The target is a helix-turn-helix DNA binding domain protein from an unclassified Nyceiraevirus, and the binder is a 94-residue miniprotein.

Target sequence: MRQLFITDQVRRARHLTVMMHCIIVIRMATAKLLTSTQAGLLIGKSSRTVIRLIEAGEIPVLGKLDGPNGPYVIQETDVVAYIDRAKASA

Starting binder: SRRERRIMEFVEYAALREFEKNPEGEVTVSLVVGDIEYRVEIMKDPNDPSKIKVIFYRIDLSDPNKPPERKEIILTKREAEERRKRLERIFRNQ

Predicted structure:
């Protein structure tokens, strides 16, 4: 009788462990956005150079902050990816 | 101010887009302008999983002892989608 109770407790504990692993696998996404000026600081280039890279399609852009003449907004990870590509090509 | 509202709306737009990719997860998106961090967090409402909680933060980075300004709203899935589409028209010029 005690072994049957222990087996049931182990089964329940195993189920809870699987559920906790599923919770742990739930994706948490964090994105840091940058202006073209901030992206330039990260790359070591001017904001004008960043704008040229965006317009050439080298860095993806999310959009412009204050309308068609406003600053571009970019994900930090896309800037890092560009830096990595630029290093590989140098 | 009007500029601060637009900045926060852009961060919200980016956060809503990210949340749509994995609506079972949590999303945090931030943008720093000057000394202010604008942050948006999105998750399922823990009180009603059919709803979405959106939390807005304005954080004064020049004063780490000052608590963040915080506001939250609760949206249905439909309201969140309509909100993302409205913001997309503003920022993607579609």
């Amino acid at each position: 009788m005690r072994q049957l109770f222990i087996t049931d407790q182990v089964r329940r504990a195993r189920h809870l462990t699987v559920m906790m692993h599923c919770i742990i696998v739930i994706r948490m996404a964090t994105a840091k956005l940058l202006t073209s000026t901030q992206a330039g600081l990260l790359i070591g280039k001017s904001s004008r150079t960043v704008i040229r890279l965006i317009e050439a399609g080298e860095i993806p852009v999310l959009g412009k902050l204050d309308g068609p003449n406003g600053p571009y907004v970019i994900q930090e990870t896309d800037v890092v990816a560009y830096i990595d590509r630029a290093k590989a090509s140098a | 101010s009007r500029r601060e509202r637009r900045i926060m709306e852009f961060v919200e737009y980016a956060a809503l887009r990210e949340f749509e990719k994995n609506p079972e997860g949590e999303v945090t998106v931030s943008l720093v302008v000057g000394d202010i961090e604008y942050r948006v967090e999105i998750m399922k409402d823990p009180n009603d999983p059919s709803k979405i909680k959106v939390i807005f933060y304005r954080i004064d980075l020049s004063d780490p002892n000052k608590p963040p300004e915080r506001k939250e709203i609760i949206l249905t899935k439909r309201e969140a989608e309509e909100r993302r589409k409205r913001l997309e028209r503003i920022f993607r010029n579609q």

The site is largely made of strands. One stretch, around target R27 to L33, pairs with the binder's first strand through backbone hydrogen bonds. Beside it, target L33, L62, L65 and V73 form a hydrophobic patch facing the binder's first helix. All structures and outcomes here are computed, not measured.

Each step makes one change to the binder's running best, which begins as the starting design.

## Step 1: F10R

Problem: Is F10R predicted to improve or worsen binding?

Solution: Neither; it looks neutral and is not kept. Binder F10, in the first helix, lies against target L33, L62, G63, K64, L65 and V73. Arginine seems an awkward match for this greasy surface, but the variant cannot be placed reliably, so the tie is unexplained and says little about fit.

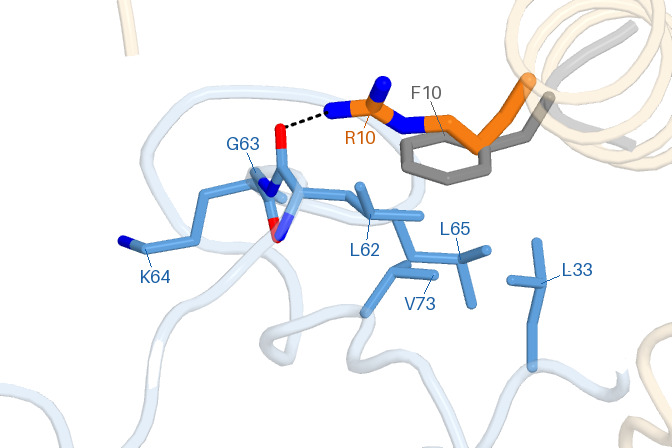
F10R near target L33, L62, L65 and V73, with the old side chain gray, the new one orange and target residues blue. The close-ups each come from a single predicted structure, whose polar contacts are dashed; the text goes by what most predictions agree on, which may be fewer bonds.

## Step 2: E24P

Problem: In which direction, if any, does E24P shift predicted binding?

Solution: There is no clear shift, and the running best stands. Binder E24, in a loop, has no lasting contact with the target. Proline rests against target R27, and binder G25 gains a backbone hydrogen bond to the same residue. New contacts need not bring a predicted gain.

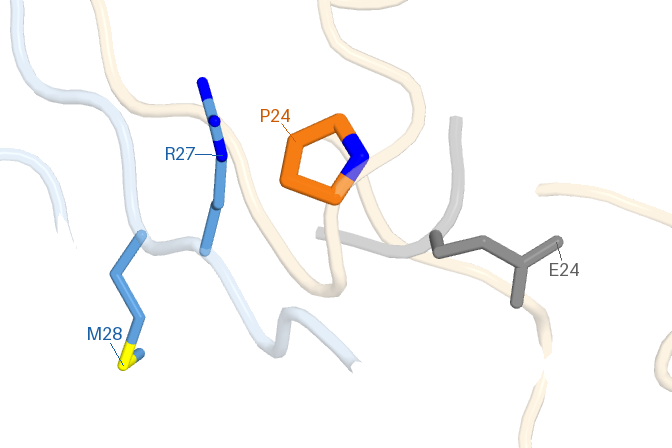
E24P near target R27 and M28, with the old binder laid onto the new pose.

## Step 3: R92L

Problem: Can we make R92L without expecting to lose binding?

Solution: Yes, predicted binding holds steady, though the change is not kept. Binder R92, in the second helix, only grazes target L62 in this design. Leucine removes its charge and side-chain hydrogen bond donors, but the resulting pose is too uncertain to interpret.

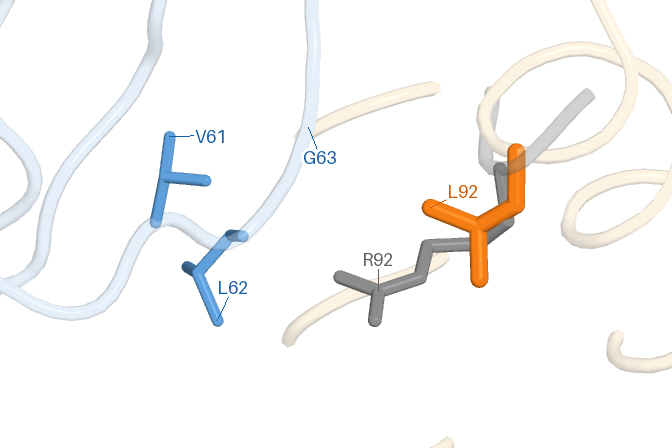
R92L near target V61, L62 and G63.

## Step 4: E26I

Problem: Should we expect E26I to boost binding?

Solution: Yes, a boost is predicted, and this becomes the running best. Binder position 26, in the first strand, keeps its backbone hydrogen bonds to target R27 and A29, and the isoleucine now also nestles against the target's own I26. That hydrophobic contact and isoleucine's preference for strands probably outweigh the loss of a salt bridge between binder R3 and target D66.

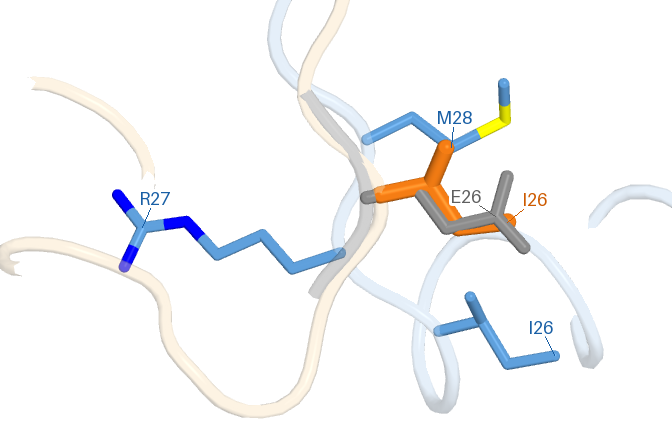
E26I near target I26, R27 and M28.

## Step 5: V11I

Problem: After V11I, does predicted binding go down?

Solution: Yes, it goes down, so valine stays. Binder V11, in the first helix, just brushes target L33. Isoleucine's extra carbon may crowd the space, but with no trustworthy pose for the variant, that remains a guess.

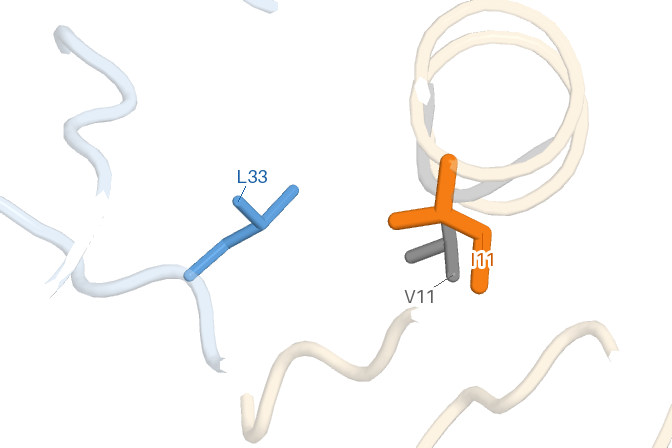
V11I near target L33.

## Step 6: F10S

Problem: Which way, if any, would F10S move predicted binding?

Solution: Downward, and the change is dropped. Serine is small and polar, and presumably leaves bare the patch around target L62, L65 and V73 that phenylalanine covers. The modelled placement is unreliable, so its contacts cannot confirm this.

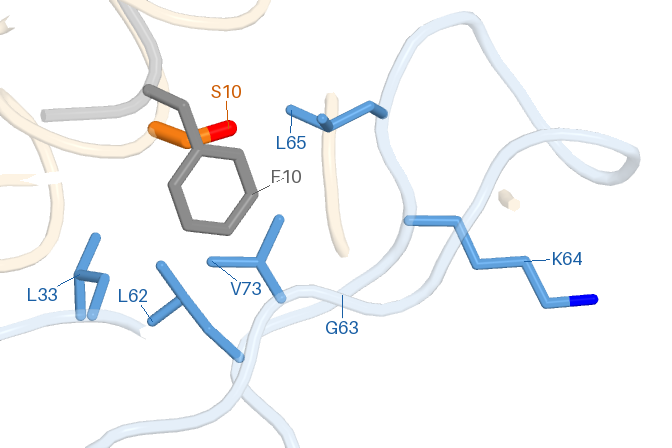
F10S near target L33, L62, L65 and V73.

## Step 7: V33L

Problem: Does V33L help or harm predicted binding?

Solution: It helps greatly and joins E26I in the running best. Binder V33, in the first strand, makes no consistent contact, while the longer leucine lightly touches target T35, Q38 and L65. Elsewhere, binder Y13 gains a hydrogen bond to the backbone of target L62, and binder L31 loses contact with target L34. Such light touches hardly explain so large a gain; leucine may help the whole binder settle differently.

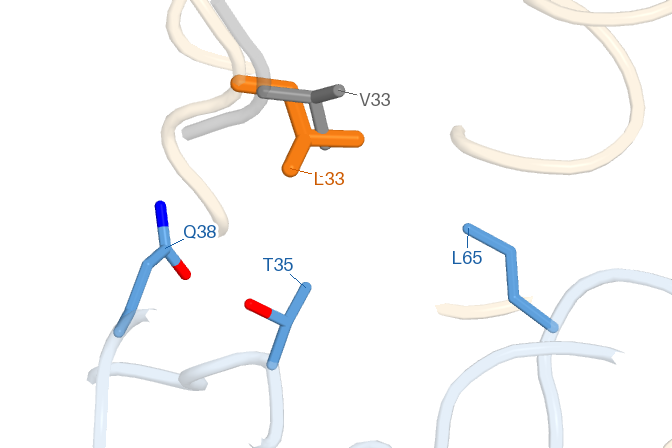
V33L near target T35, Q38 and L65.

## Step 8: Y13H

Problem: What happens to predicted binding with Y13H?

Solution: It deteriorates sharply, so tyrosine stays. Binder Y13, in the first helix, hydrogen bonds to the backbone of target L62, whereas the shorter histidine apparently cannot reach. The second helix also loses hydrogen bonds, from binder F91 to target K64 and from binder R92 to target V61 and L62. These contacts seem to support one another.

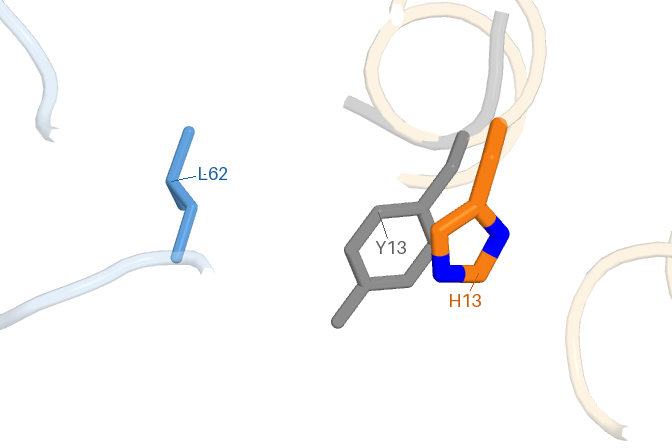
Y13H near target L62.

## Step 9: R6Y

Problem: Can we introduce R6Y and expect binding to hold?

Solution: No, a large drop is predicted, and the change is discarded. Binder R6, in the first helix, skims target L65 and D66. Tyrosine presses more closely on both, but binder Y13, F91 and R92 lose their hydrogen bonds to target L62, K64 and V61, respectively. The rigid ring may nudge the binder out of position, and it also removes a positive charge near acidic D66.

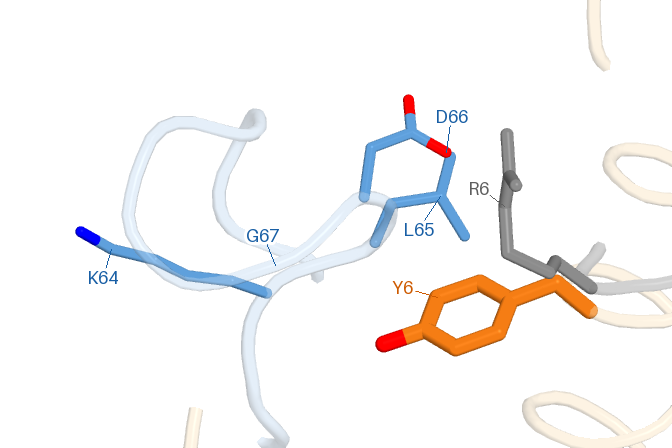
R6Y near target K64, L65, D66 and G67.

## Step 10: R92H

Problem: Is R92H likely to strengthen binding?

Solution: No, expect a steep decline; arginine stays. In the running best, binder R92 hydrogen bonds to the backbone of target V61 and L62. Histidine keeps only the L62 bond, and binder Y13 loses its own bond to L62. Arginine's reach and multiple donors probably matter now. The earlier, neutral R92L was tested in a design where R92 had yet to form these bonds.

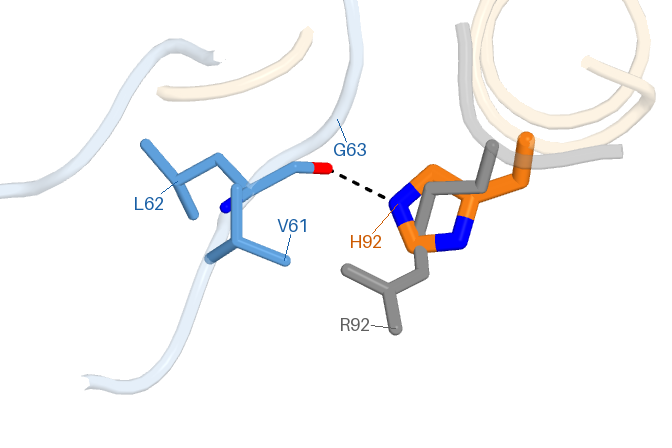
R92H near target V61, L62 and G63.

## Step 11: F10E

Problem: Does binding fall in the prediction for F10E?

Solution: Yes, it falls a long way, and F10 is retained. Glutamate would put a negative charge against the patch of target L33, L62, L65 and V73, where shedding water is costly. No dependable pose supports this reading, and charge alone cannot be the rule, since arginine tied in the starting design.

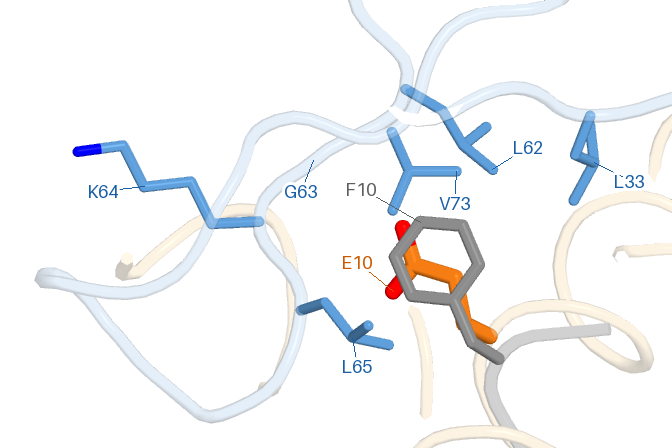
F10E near target L33, L62, L65 and V73.

## Step 12: V27F

Problem: In what direction, if any, would V27F take predicted binding?

Solution: It stays put, as does the running best. Binder V27, in the first strand, is only just in touch with target A29. Phenylalanine makes fuller contact, while the bond from binder Y13 to target L62 disappears. The effects may cancel, and losing that bond alone is evidently not decisive.

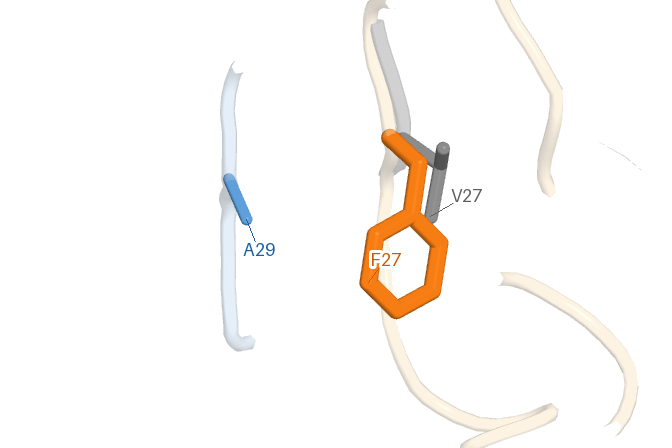
V27F near target A29.

## Step 13: L33Y

Problem: Is binding predicted to be better or worse with the binder change L33Y?

Solution: Much worse, so leucine stays. Tyrosine turns light touches on target T35 and L65 into firm contact, and binder R3 and L31 pick up target D66 and L34. However, binder A14 leaves target L33, and binder Y13 and F91 lose their hydrogen bonds to target L62 and K64. The position seems size-sensitive, with valine too short and tyrosine bulky enough to shift the binder.

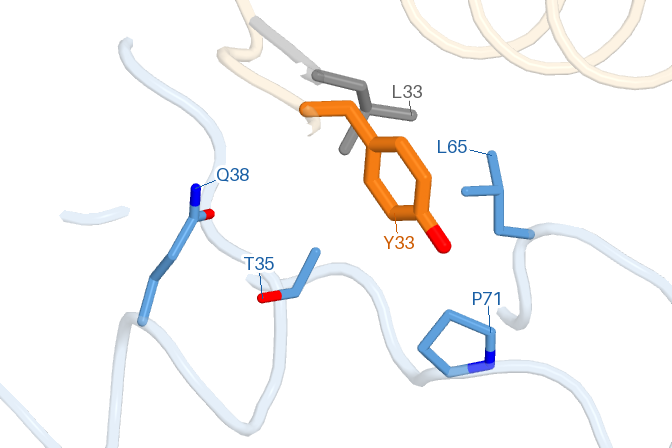
Binder L33Y near target T35, Q38, L65 and P71.

## Step 14: S30Y

Problem: How does predicted binding respond to S30Y?

Solution: It improves, and S30Y joins E26I/V33L in the running best. Binder S30, in the first strand, forms backbone hydrogen bonds with target A31 and L33. Tyrosine keeps them and lays its ring along target T30, A31 and K32, while binder T28 gains contact with target T30. The ring likely helps by covering more of the target strand without disturbing the pairing.

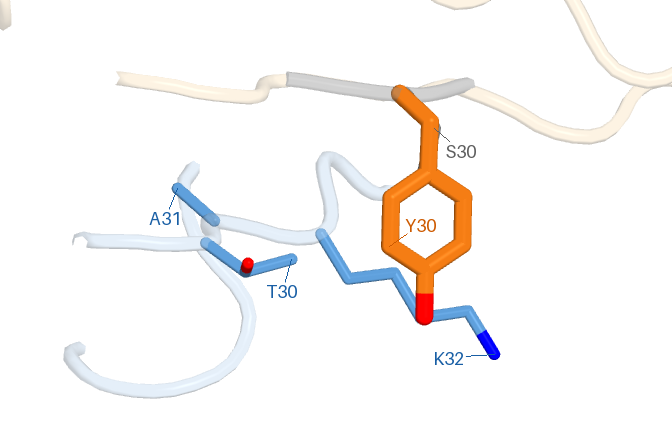
S30Y near target T30, A31 and K32.

## Step 15: E24D

Problem: Can we make E24D at no expected cost to binding?

Solution: Yes, predicted binding stays about level, but the change is not adopted. Binder E24 now grazes target I26. The shorter aspartate loses that touch, and binder N22 loses a hydrogen bond to the backbone of target R27. As with proline, this loop position appears tolerant.

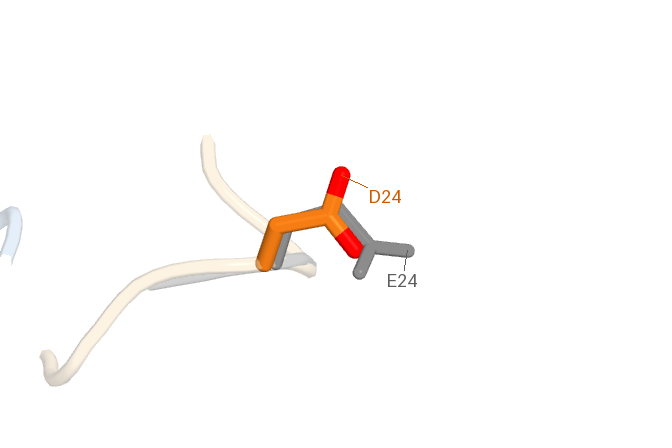
Close-up of E24D, with no target residue near enough to be drawn.

## Step 16: F10L

Problem: Should we expect a gain in binding from F10L?

Solution: No, expect little difference; F10 stays. Leucine holds on to target L62, L65 and V73 but not L33, G63 or K64, and binder A14 gains contact with target L62. Binder Y13, F91 and R92 lose hydrogen bonds to target L62, K64 and V61. Similar losses accompanied the large drop with R6Y, so they cannot explain outcomes by themselves. Leucine may simply cover enough of the hydrophobic patch.

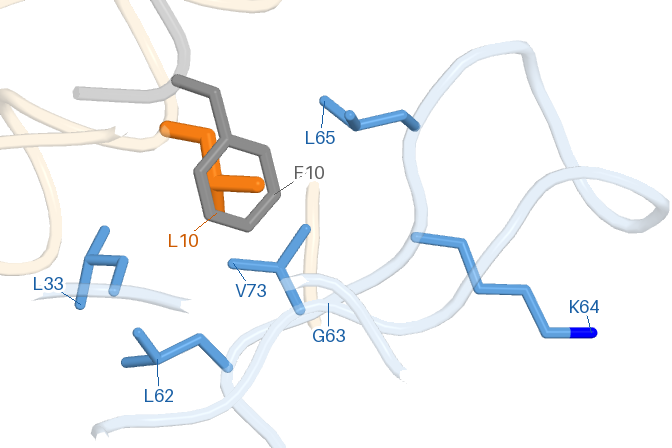
F10L near target L33, L62, L65 and V73.

## Step 17: R6K

Problem: Does R6K lower predicted binding?

Solution: No, it stays level, and the running best is unchanged. Lysine still brushes target L65, though no longer D66. Unlike tyrosine, it remains flexible and positive, which may be all this position needs.

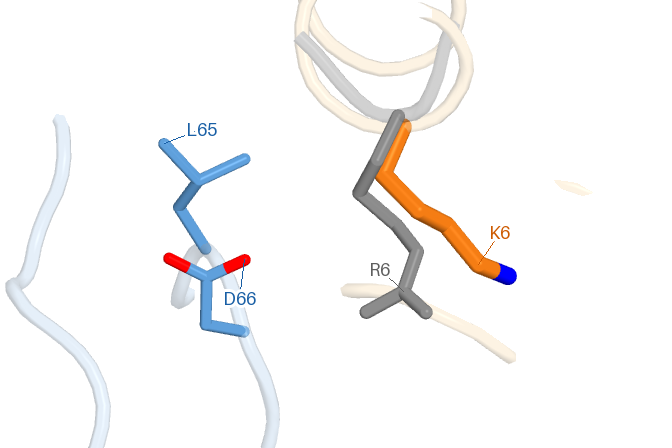
R6K near target L65 and D66.

## The resulting design

The best design carries E26I/S30Y/V33L, all in the first strand. It is predicted to bind far better than the start, with a confidently modelled interface.

Final binder: SRRERRIMEFVEYAALREFEKNPEGIVTVYLVLGDIEYRVEIMKDPNDPSKIKVIFYRIDLSDPNKPPERKEIILTKREAEERRKRLERIFRNQ

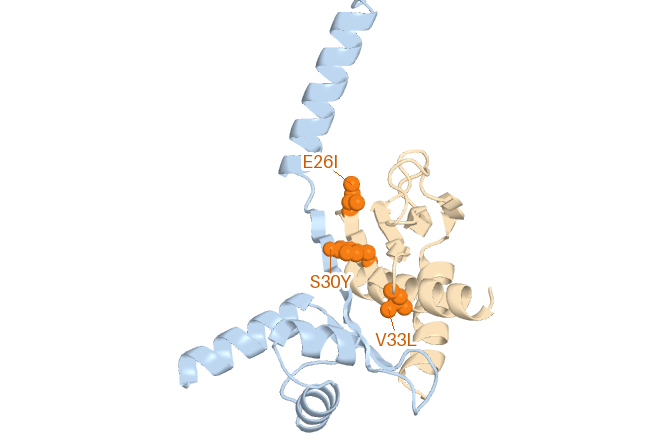
The final complex, with the target pale blue, the binder pale orange and side chains that differ from the start as orange spheres.

## What this target wants

The predictions favor a binder strand that pairs through positions 26, 28 and 30 with the backbone of target R27, A29, A31 and L33. Its side chains should add cover: a branched hydrophobic residue at 26 against target I26, an aromatic ring at 30 over target T30 to K32, and a mid-sized leucine at 33 near target T35 and L65.

On the helices, they favor phenylalanine or leucine at binder position 10 over the hydrophobic patch. They also favor long hydrogen bond donors, tyrosine at 13 and arginine at 92, reaching the target backbone around V61 and L62. Binder position 6 accepts arginine or lysine, and positions 24 and 27 tolerate the changes tried.

The predictions argue against serine or glutamate at binder position 10, isoleucine at 11, histidine at 13 or 92, and tyrosine at 6 or 33. Closer contact at one position appears to be a poor trade when it unsettles the rest of the interface.